Designing a minibinder for a mycobacterial RNase A-like protein

The target is an RNase A-like domain-containing protein from Mycobacteriaceae, possibly just one domain of it. Its site combines a helical face, an exposed strand edge and neighbouring loops.

Target sequence: MERHVGQTLEDLSARLETTRLPAASSFDTIDEAAAAVSTTLQRNSQVIDEWLANGAVRYLELDAPFNGGAVLERGSAQAVAGTGARVVLKGDGNGGWLVLTGFPTP

Starting binder, 69 residues: MKKRIYIFLLVPASELDPESAVKRLRKFFKENPEVYKYYKSLFGDGKTIRPIRIYPINDKYVLLAFELD

Predicted starting complex, target first:
Amino acid sequence: MERHVGQTLEDLSARLETTRLPAASSFDTIDEAAAAVSTTLQRNSQVIDEWLANGAVRYLELDAPFNGGAVLERGSAQAVAGTGARVVLKGDGNGGWLVLTGFPTP
Amino acid sequence: MKKRIYIFLLVPASELDPESAVKRLRKFFKENPEVYKYYKSLFGDGKTIRPIRIYPINDKYVLLAFELD
Repeated sequence: MERHVGQTLEDLSARLETTRLPAASSFDTIDEAAAAVSTTLQRNSQVIDEWLANGAVRYLELDAPFNGGAVLERGSAQAVAGTGARVVLKGDGNGGWLVLTGFPTP
Repeated sequence: MKKRIYIFLLVPASELDPESAVKRLRKFFKENPEVYKYYKSLFGDGKTIRPIRIYPINDKYVLLAFELD
């Protein structure tokens, strides 16, 4: 979540300038990010359970509908609200896991 | 200009102690060097990890939020 909460248009633009990504995005607040992450985890609980049962290897990418945040697409002058969220998990080896990243999607 | 950096850790609901969760997060990075390398500037030596919020997810899990500066 290190670059995906409370980023300004200037911050998102700078991220696009230093990467090859087609878009850069951010949730508006920590509460919004937590809600999006929570919803995504709840809607994908069966996939998460299966991943954990298989040893939580590599990463798990999860998606859910979400309206909010700011998504700046490459070539656009203004950010728009996202219509989804993506959350990436990494297992911790002790029956927990880390939310490696999460962000709004177009 | 200071940027706020947030990290989420999902833990069992019985582990509601943010200080214990900080130790678990540090252990996670120690045991996962590839992830640590990616987030090294977030948890580098001398950085402060502050537990800031607890978010219930369901009956089994809570989401802990940390702030680094």

Every structure and outcome here is predicted by computation, and none is measured. Each design is made from the best design so far and compared with it.

1. What does Glu31Tyr/Tyr55Leu do? Binder Glu31, in the first helix, grazes target Asp92 and Asn94; binder Tyr55, in the second strand, hydrogen-bonds to target Asp31 and touches Ala34. Result: The design ranks better, and both mutations are kept. Tyr31 lies against target Asp92 and Asn94, while Leu55 retains only the Ala34 contact. Fuller coverage of the loop may outweigh the lost hydrogen bond.

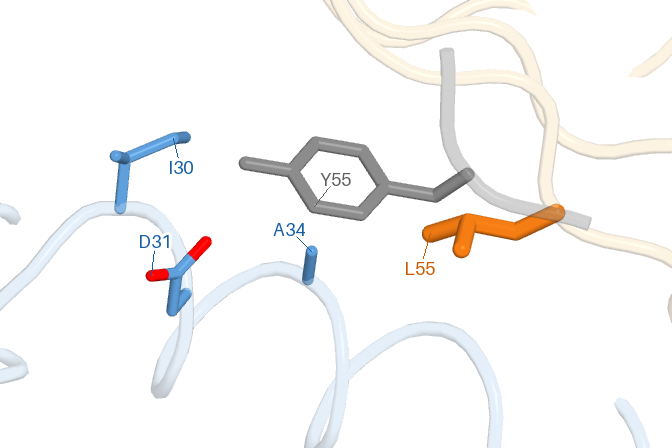
Tyr55Leu, with the old side chain gray, the new one orange, and target Ile30, Asp31 and Ala34 blue. Throughout, dashed lines are the polar contacts of just the one model drawn; a bond that most other predictions lack is treated as absent in the text.

2. How does Lys3Ala/Tyr6Asp fare? Binder Lys3, in a loop, forms a salt bridge with target Asp11, and first-strand Tyr6 rests on target Val5 and Ile30. Result: It ranks far worse and is dropped. No reliable pose emerges, plausibly because a charge pair is removed and a carboxylate faces a hydrophobic patch.

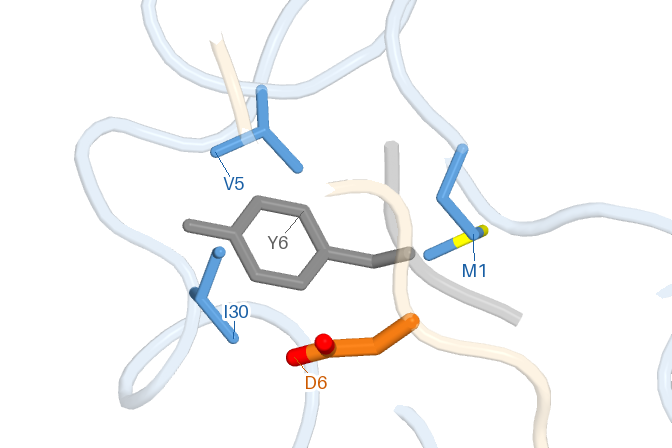
Tyr6Asp beside target Met1, Val5 and Ile30.

3. What about Met1Ser/Phe28Met? The binder's Met1 makes no lasting contact, while its first-helix Phe28 touches target Lys90, Gly91, Asp92, Trp97 and Leu98. Result: This pair ranks far better and is carried forward. Met28 touches only target Asp92, but binder Lys27 reaches target Asn94, binder Asn32 hydrogen-bonds to the Asp92 backbone, and binder Val35 meets target Leu98. Flexible methionine may let its neighbours settle against the target, though Ser1 could contribute.

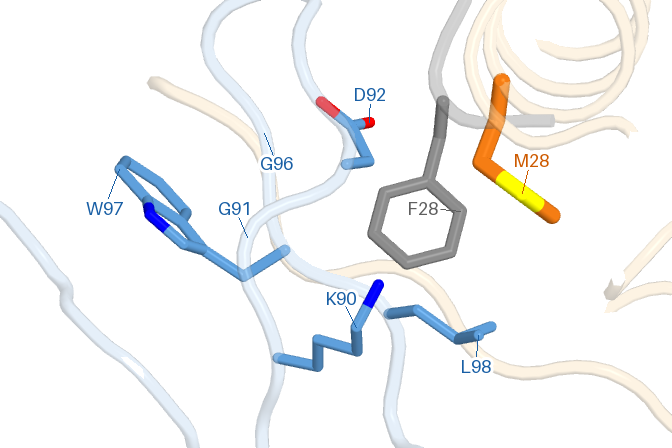
Phe28Met with target Lys90, Gly91, Asp92, Trp97 and Leu98.

4. What follows from Met28Phe/Leu42Lys? Binder Met28 touches target Asp92, and second-helix Leu42 leans on target Glu2. Result: The design ranks much worse and is discarded. Phe28 contacts target Gly91, Asp92, Gly96 and Leu98, but Lys42 leaves Glu2, and binder Tyr61 loses its hydrogen bond to target Asp49. Either mutation could be responsible.

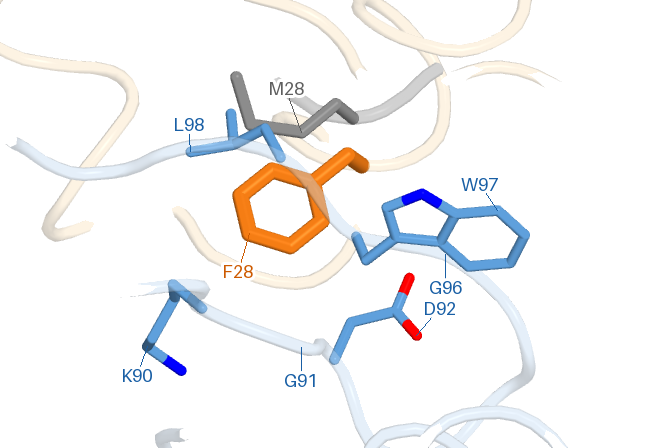
Met28Phe near target Asp92 and Leu98, with the old binder laid onto the new pose.

5. How does Ile5Ala/Met28Phe compare? Binder Ile5, in the first strand, contacts target Glu2, and Met28 meets target Asp92. Result: It ranks far worse, so neither mutation stays. Ala5 still reaches Glu2 and Phe28 spreads across the target's loop and strand, but binder Lys27 and Tyr31 leave target Asn94. Binder Leu10 also loses its backbone pairing with target Trp97. The ring may displace its neighbours.

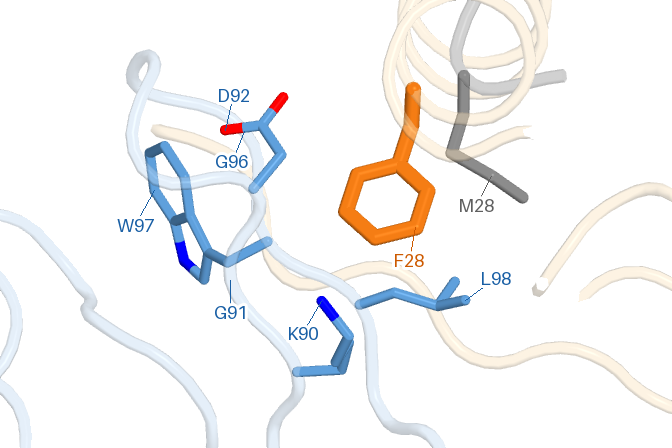
Met28Phe among target Lys90, Asp92, Gly96, Trp97 and Leu98.

6. What happens with Val11Tyr/Ile57Tyr? Binder Val11, in the first strand, brushes target Trp97. Second-strand Ile57 sits against target Ser38, Leu41 and Gln42, its backbone hydrogen-bonding to Gln42. Result: Ranking far worse, the pair is rejected. The binder cannot be placed with confidence, perhaps because the rings need more room than these sites offer.

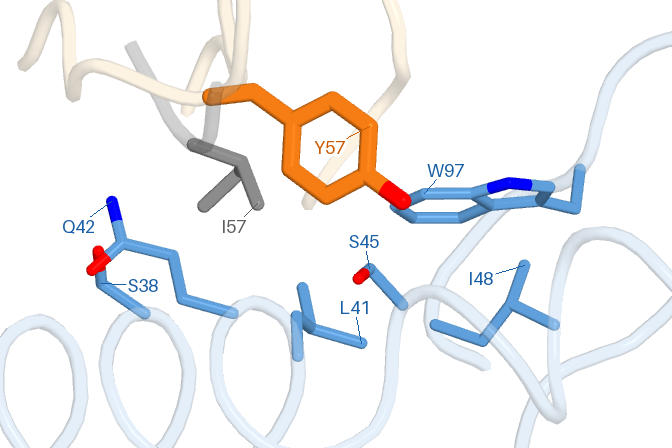
Ile57Tyr beside target Ser38, Leu41 and Gln42.

7. Where does Met28Phe/Lys47Gly land? Binder Met28 rests on target Asp92, while Lys47, in a binder loop, has no stable partner on the target. Result: It ranks much worse and is set aside. Phe28 adds target Leu98, but binder Val35 shifts off that residue, and binder Lys27 and Tyr38 lose their links to target Asn94 and Glu2, respectively. The ring may compete with Val35, or glycine may loosen the fold.

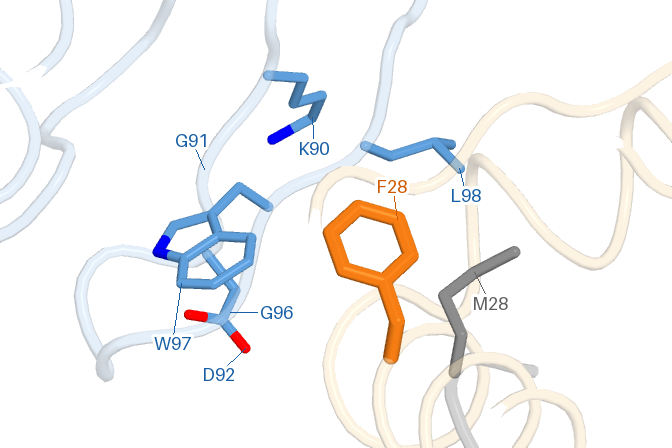
Met28Phe with target Lys90, Asp92 and Leu98.

8. And Met28Phe/Leu68Phe? Binder Met28 contacts target Asp92; third-strand Leu68 makes no persistent contact. Result: This too ranks far worse and is dropped. Phe28 touches target Asp92 and Leu98, while binder Leu10, Arg24 and Lys27 lose interactions with the target's strand and loop. Repeated losses alongside different mutations implicate Phe28, although it is never tested alone.

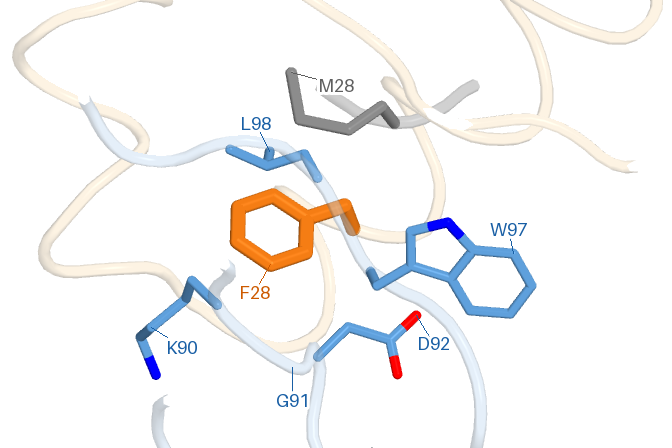
Met28Phe facing target Asp92, Trp97 and Leu98.

9. What comes of Leu9Lys/Met28Ile? Binder Leu9, in the first strand, lies against target Leu98, and Met28 against target Asp92. Result: The design ranks far worse and is not kept. No dependable pose is found. Lysine may bury a charge, and branched isoleucine may fit the helix less well than methionine.

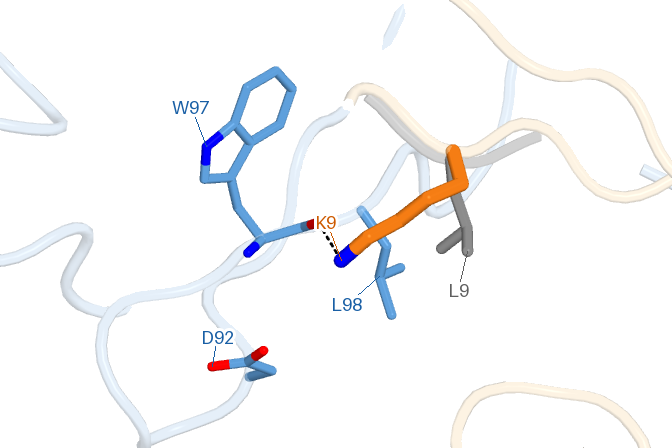
Leu9Lys near target Asp92, Trp97 and Leu98.

10. What does Leu42Glu/Tyr61Arg change? Binder Leu42 touches target Glu2; third-strand Tyr61 hydrogen-bonds to target Asp49 and covers Leu52 and Trp97. Result: It ranks much worse and is discarded. Arg61 forms a salt bridge with Asp49 and keeps the other contacts, but Glu42 disengages from Glu2, possibly through charge repulsion. Backbone pairing at target Trp97 and packing at Asn94 are also lost.

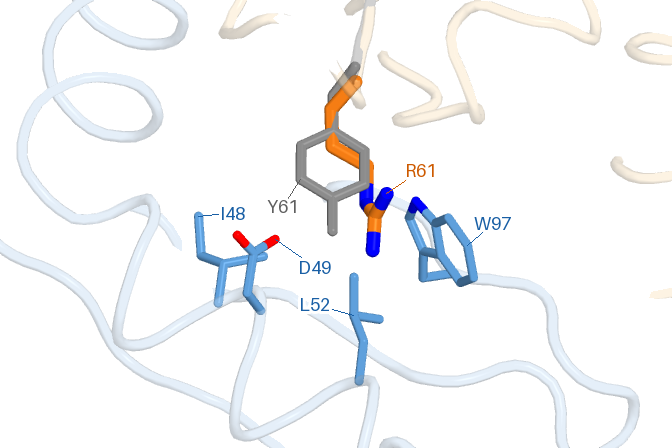
Tyr61Arg with target Ile48, Asp49, Leu52 and Trp97.

11. How does Tyr31Thr/Arg53Tyr do? Binder Tyr31 covers target Gly93 and Asn94, and second-strand Arg53 forms a salt bridge with target Asp31. Result: The pair ranks far worse and is left behind. Thr31 hydrogen-bonds to target Asp92; Tyr53 hydrogen-bonds to target Asp31 and touches Ala34. These bonds probably cannot replace the charge pair and the ring's coverage of the loop.

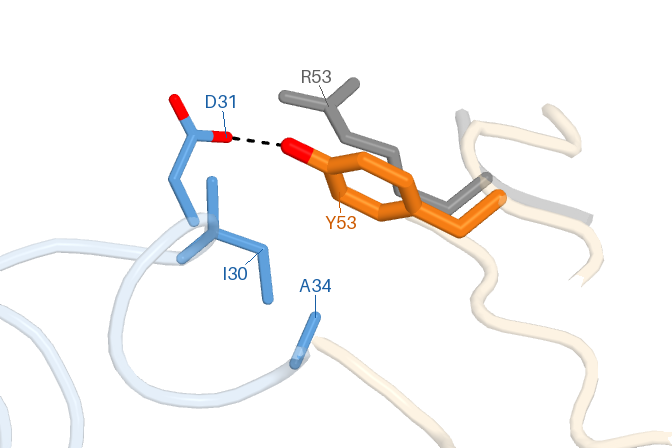
Arg53Tyr beside target Ile30, Asp31 and Ala34.

12. What is the effect of Leu9Phe/Tyr39Phe? Binder Leu9 contacts target Leu98, and second-helix Tyr39 only skims target Met1. Result: It ranks far worse, and neither is retained. Both new rings meet Leu98, while backbone pairing at target Trp97 and packing at Asn94 disappear. Crowding around Leu98 may shift the binder.

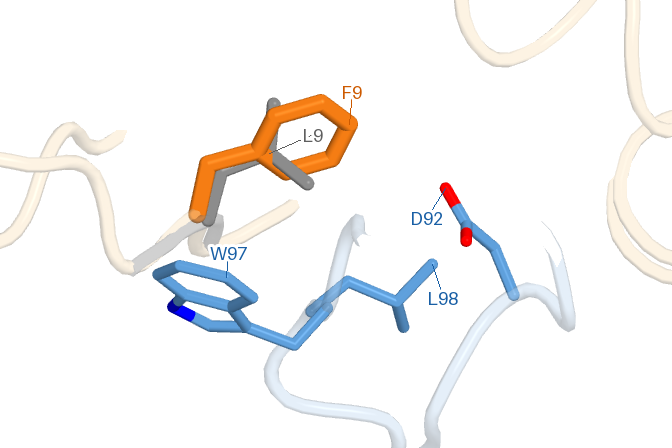
Leu9Phe with target Asp92, Trp97 and Leu98.

13. What about Arg53His/Lys60His? Binder Arg53 and loop residue Lys60 form salt bridges with target Asp31 and Asp49, respectively. Result: This design ranks much worse and is dropped. His53 hydrogen-bonds to target Asp31 and touches Ala34, while His60 hardly reaches Asp49. Shorter and mostly neutral, histidine probably complements these acids poorly.

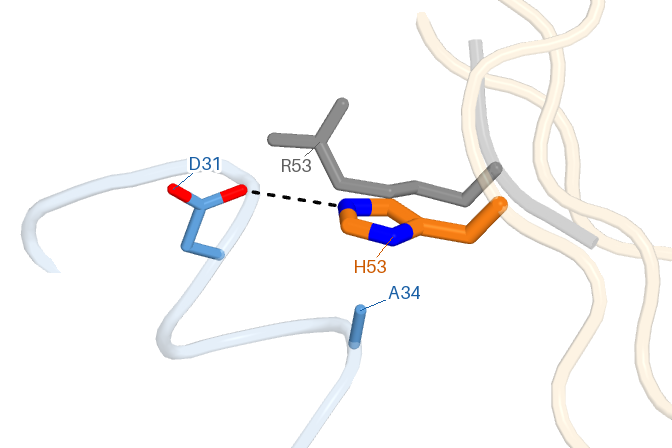
Arg53His next to target Asp31 and Ala34.

14. How does Phe8Tyr/Lys60His turn out? Binder Phe8, in the first strand, nestles among target Met1, Ile30, Ala33, Ala34, Val37 and Val99, pairing backbones with Val99. Binder Lys60 bridges to target Asp49. Result: It ranks far worse and is rejected, with no trustworthy pose. Burying a hydroxyl in a hydrophobic pocket may add to the cost of removing a charge.

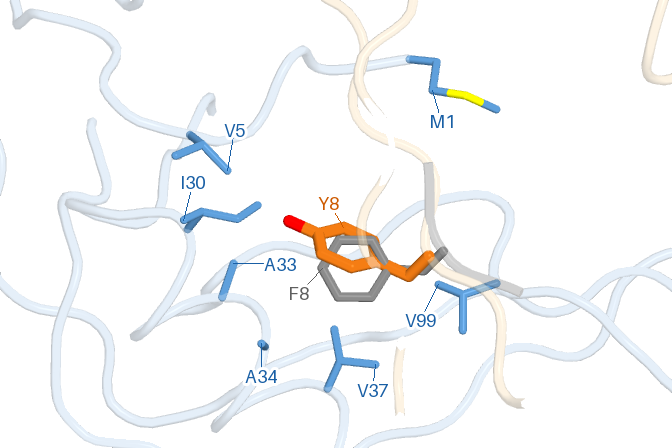
Phe8Tyr amid target Met1, Ile30, Ala33, Ala34, Val37 and Val99.

15. What does Lys3Leu/Asn32Tyr bring? Binder Lys3 pairs with target Asp11; Asn32, in a binder loop, touches target Asp92 and hydrogen-bonds to its backbone. Result: The ranking is far worse, so both are discarded. Leu3 meets target Glu2, and Tyr32 spans target Lys90 to Gly93, bonding to the Gly93 backbone. Losing the salt bridge and the backbone pairing at target Trp97 may outweigh these gains.

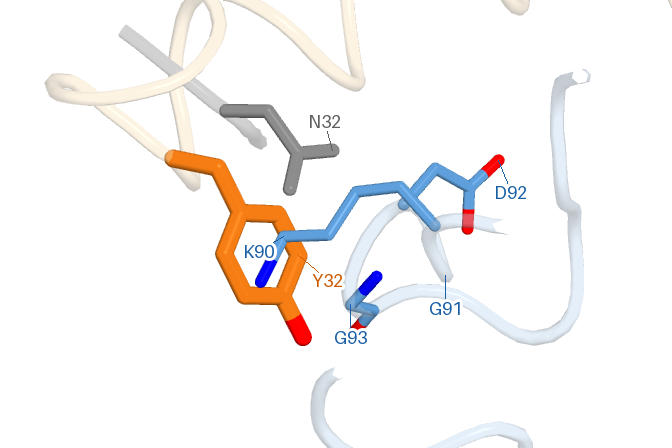
Asn32Tyr along target Lys90 to Gly93, with the old binder laid onto the new pose.

16. Where does Ile7Pro/Leu63Ile rank? Binder Ile7, in the first strand, grazes target Leu98; third-strand Leu63 rests on target Val37, Ser38 and Leu41. Result: It ranks far worse and is not kept. The pose is uncertain. Proline lacks an amide hydrogen and likely distorts the strand, while isoleucine may fit the target helix differently.

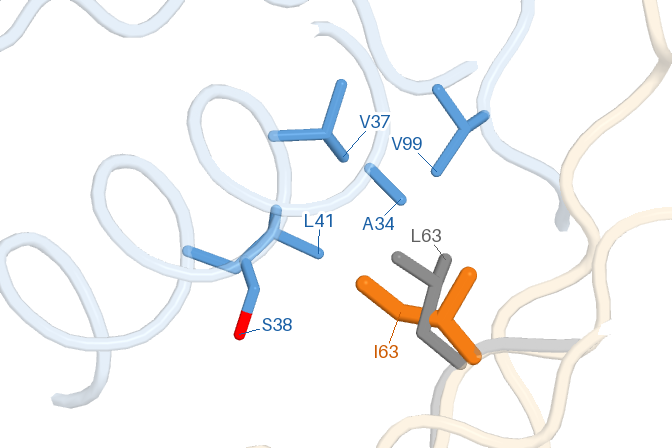
Leu63Ile near target Val37, Ser38 and Leu41.

Design 3 is the best overall. It carries Met1Ser/Phe28Met/Glu31Tyr/Tyr55Leu, ranks far better than the start and has a confidently predicted interface.

Final sequence: SKKRIYIFLLVPASELDPESAVKRLRKMFKYNPEVYKYYKSLFGDGKTIRPIRILPINDKYVLLAFELD

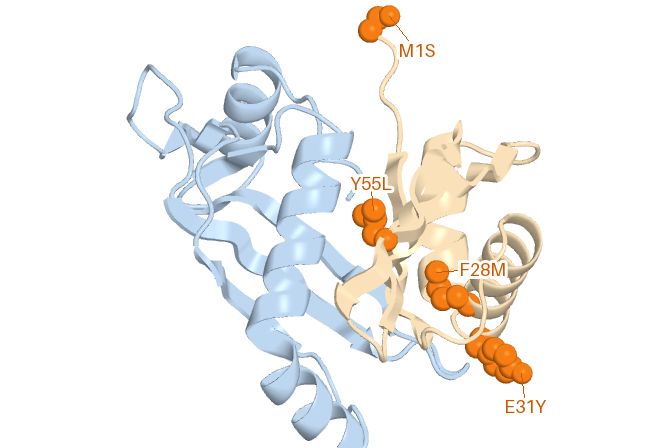
The final complex, with the target pale blue, the binder pale orange and side chains that differ from the start as orange spheres.

What does this target want from a binder? Because the mutations come in pairs, preferences at single positions are inferences. The predictions favor an unbroken binder strand whose Phe8 and Leu10 pair with the backbones of target Val99 and Trp97, with Phe8 filling the hydrophobic pocket. Around it, they favor aromatic binder Tyr6 and Tyr61 and aliphatic Leu9, Leu42, Ile57 and Leu63.

At the rim, they favor positive binder Lys3, Arg53 and Lys60 opposite target Asp11, Asp31 and Asp49. The target loop from Asp92 to Asn94 appears best matched by the binder's flexible Met28, aromatic Tyr31 and small, polar Asn32. The predictions argue against a ring at binder position 28, charge or proline in the pairing strand, extra bulk at snug sites, and trading salt bridges or backbone pairing for more side-chain contact.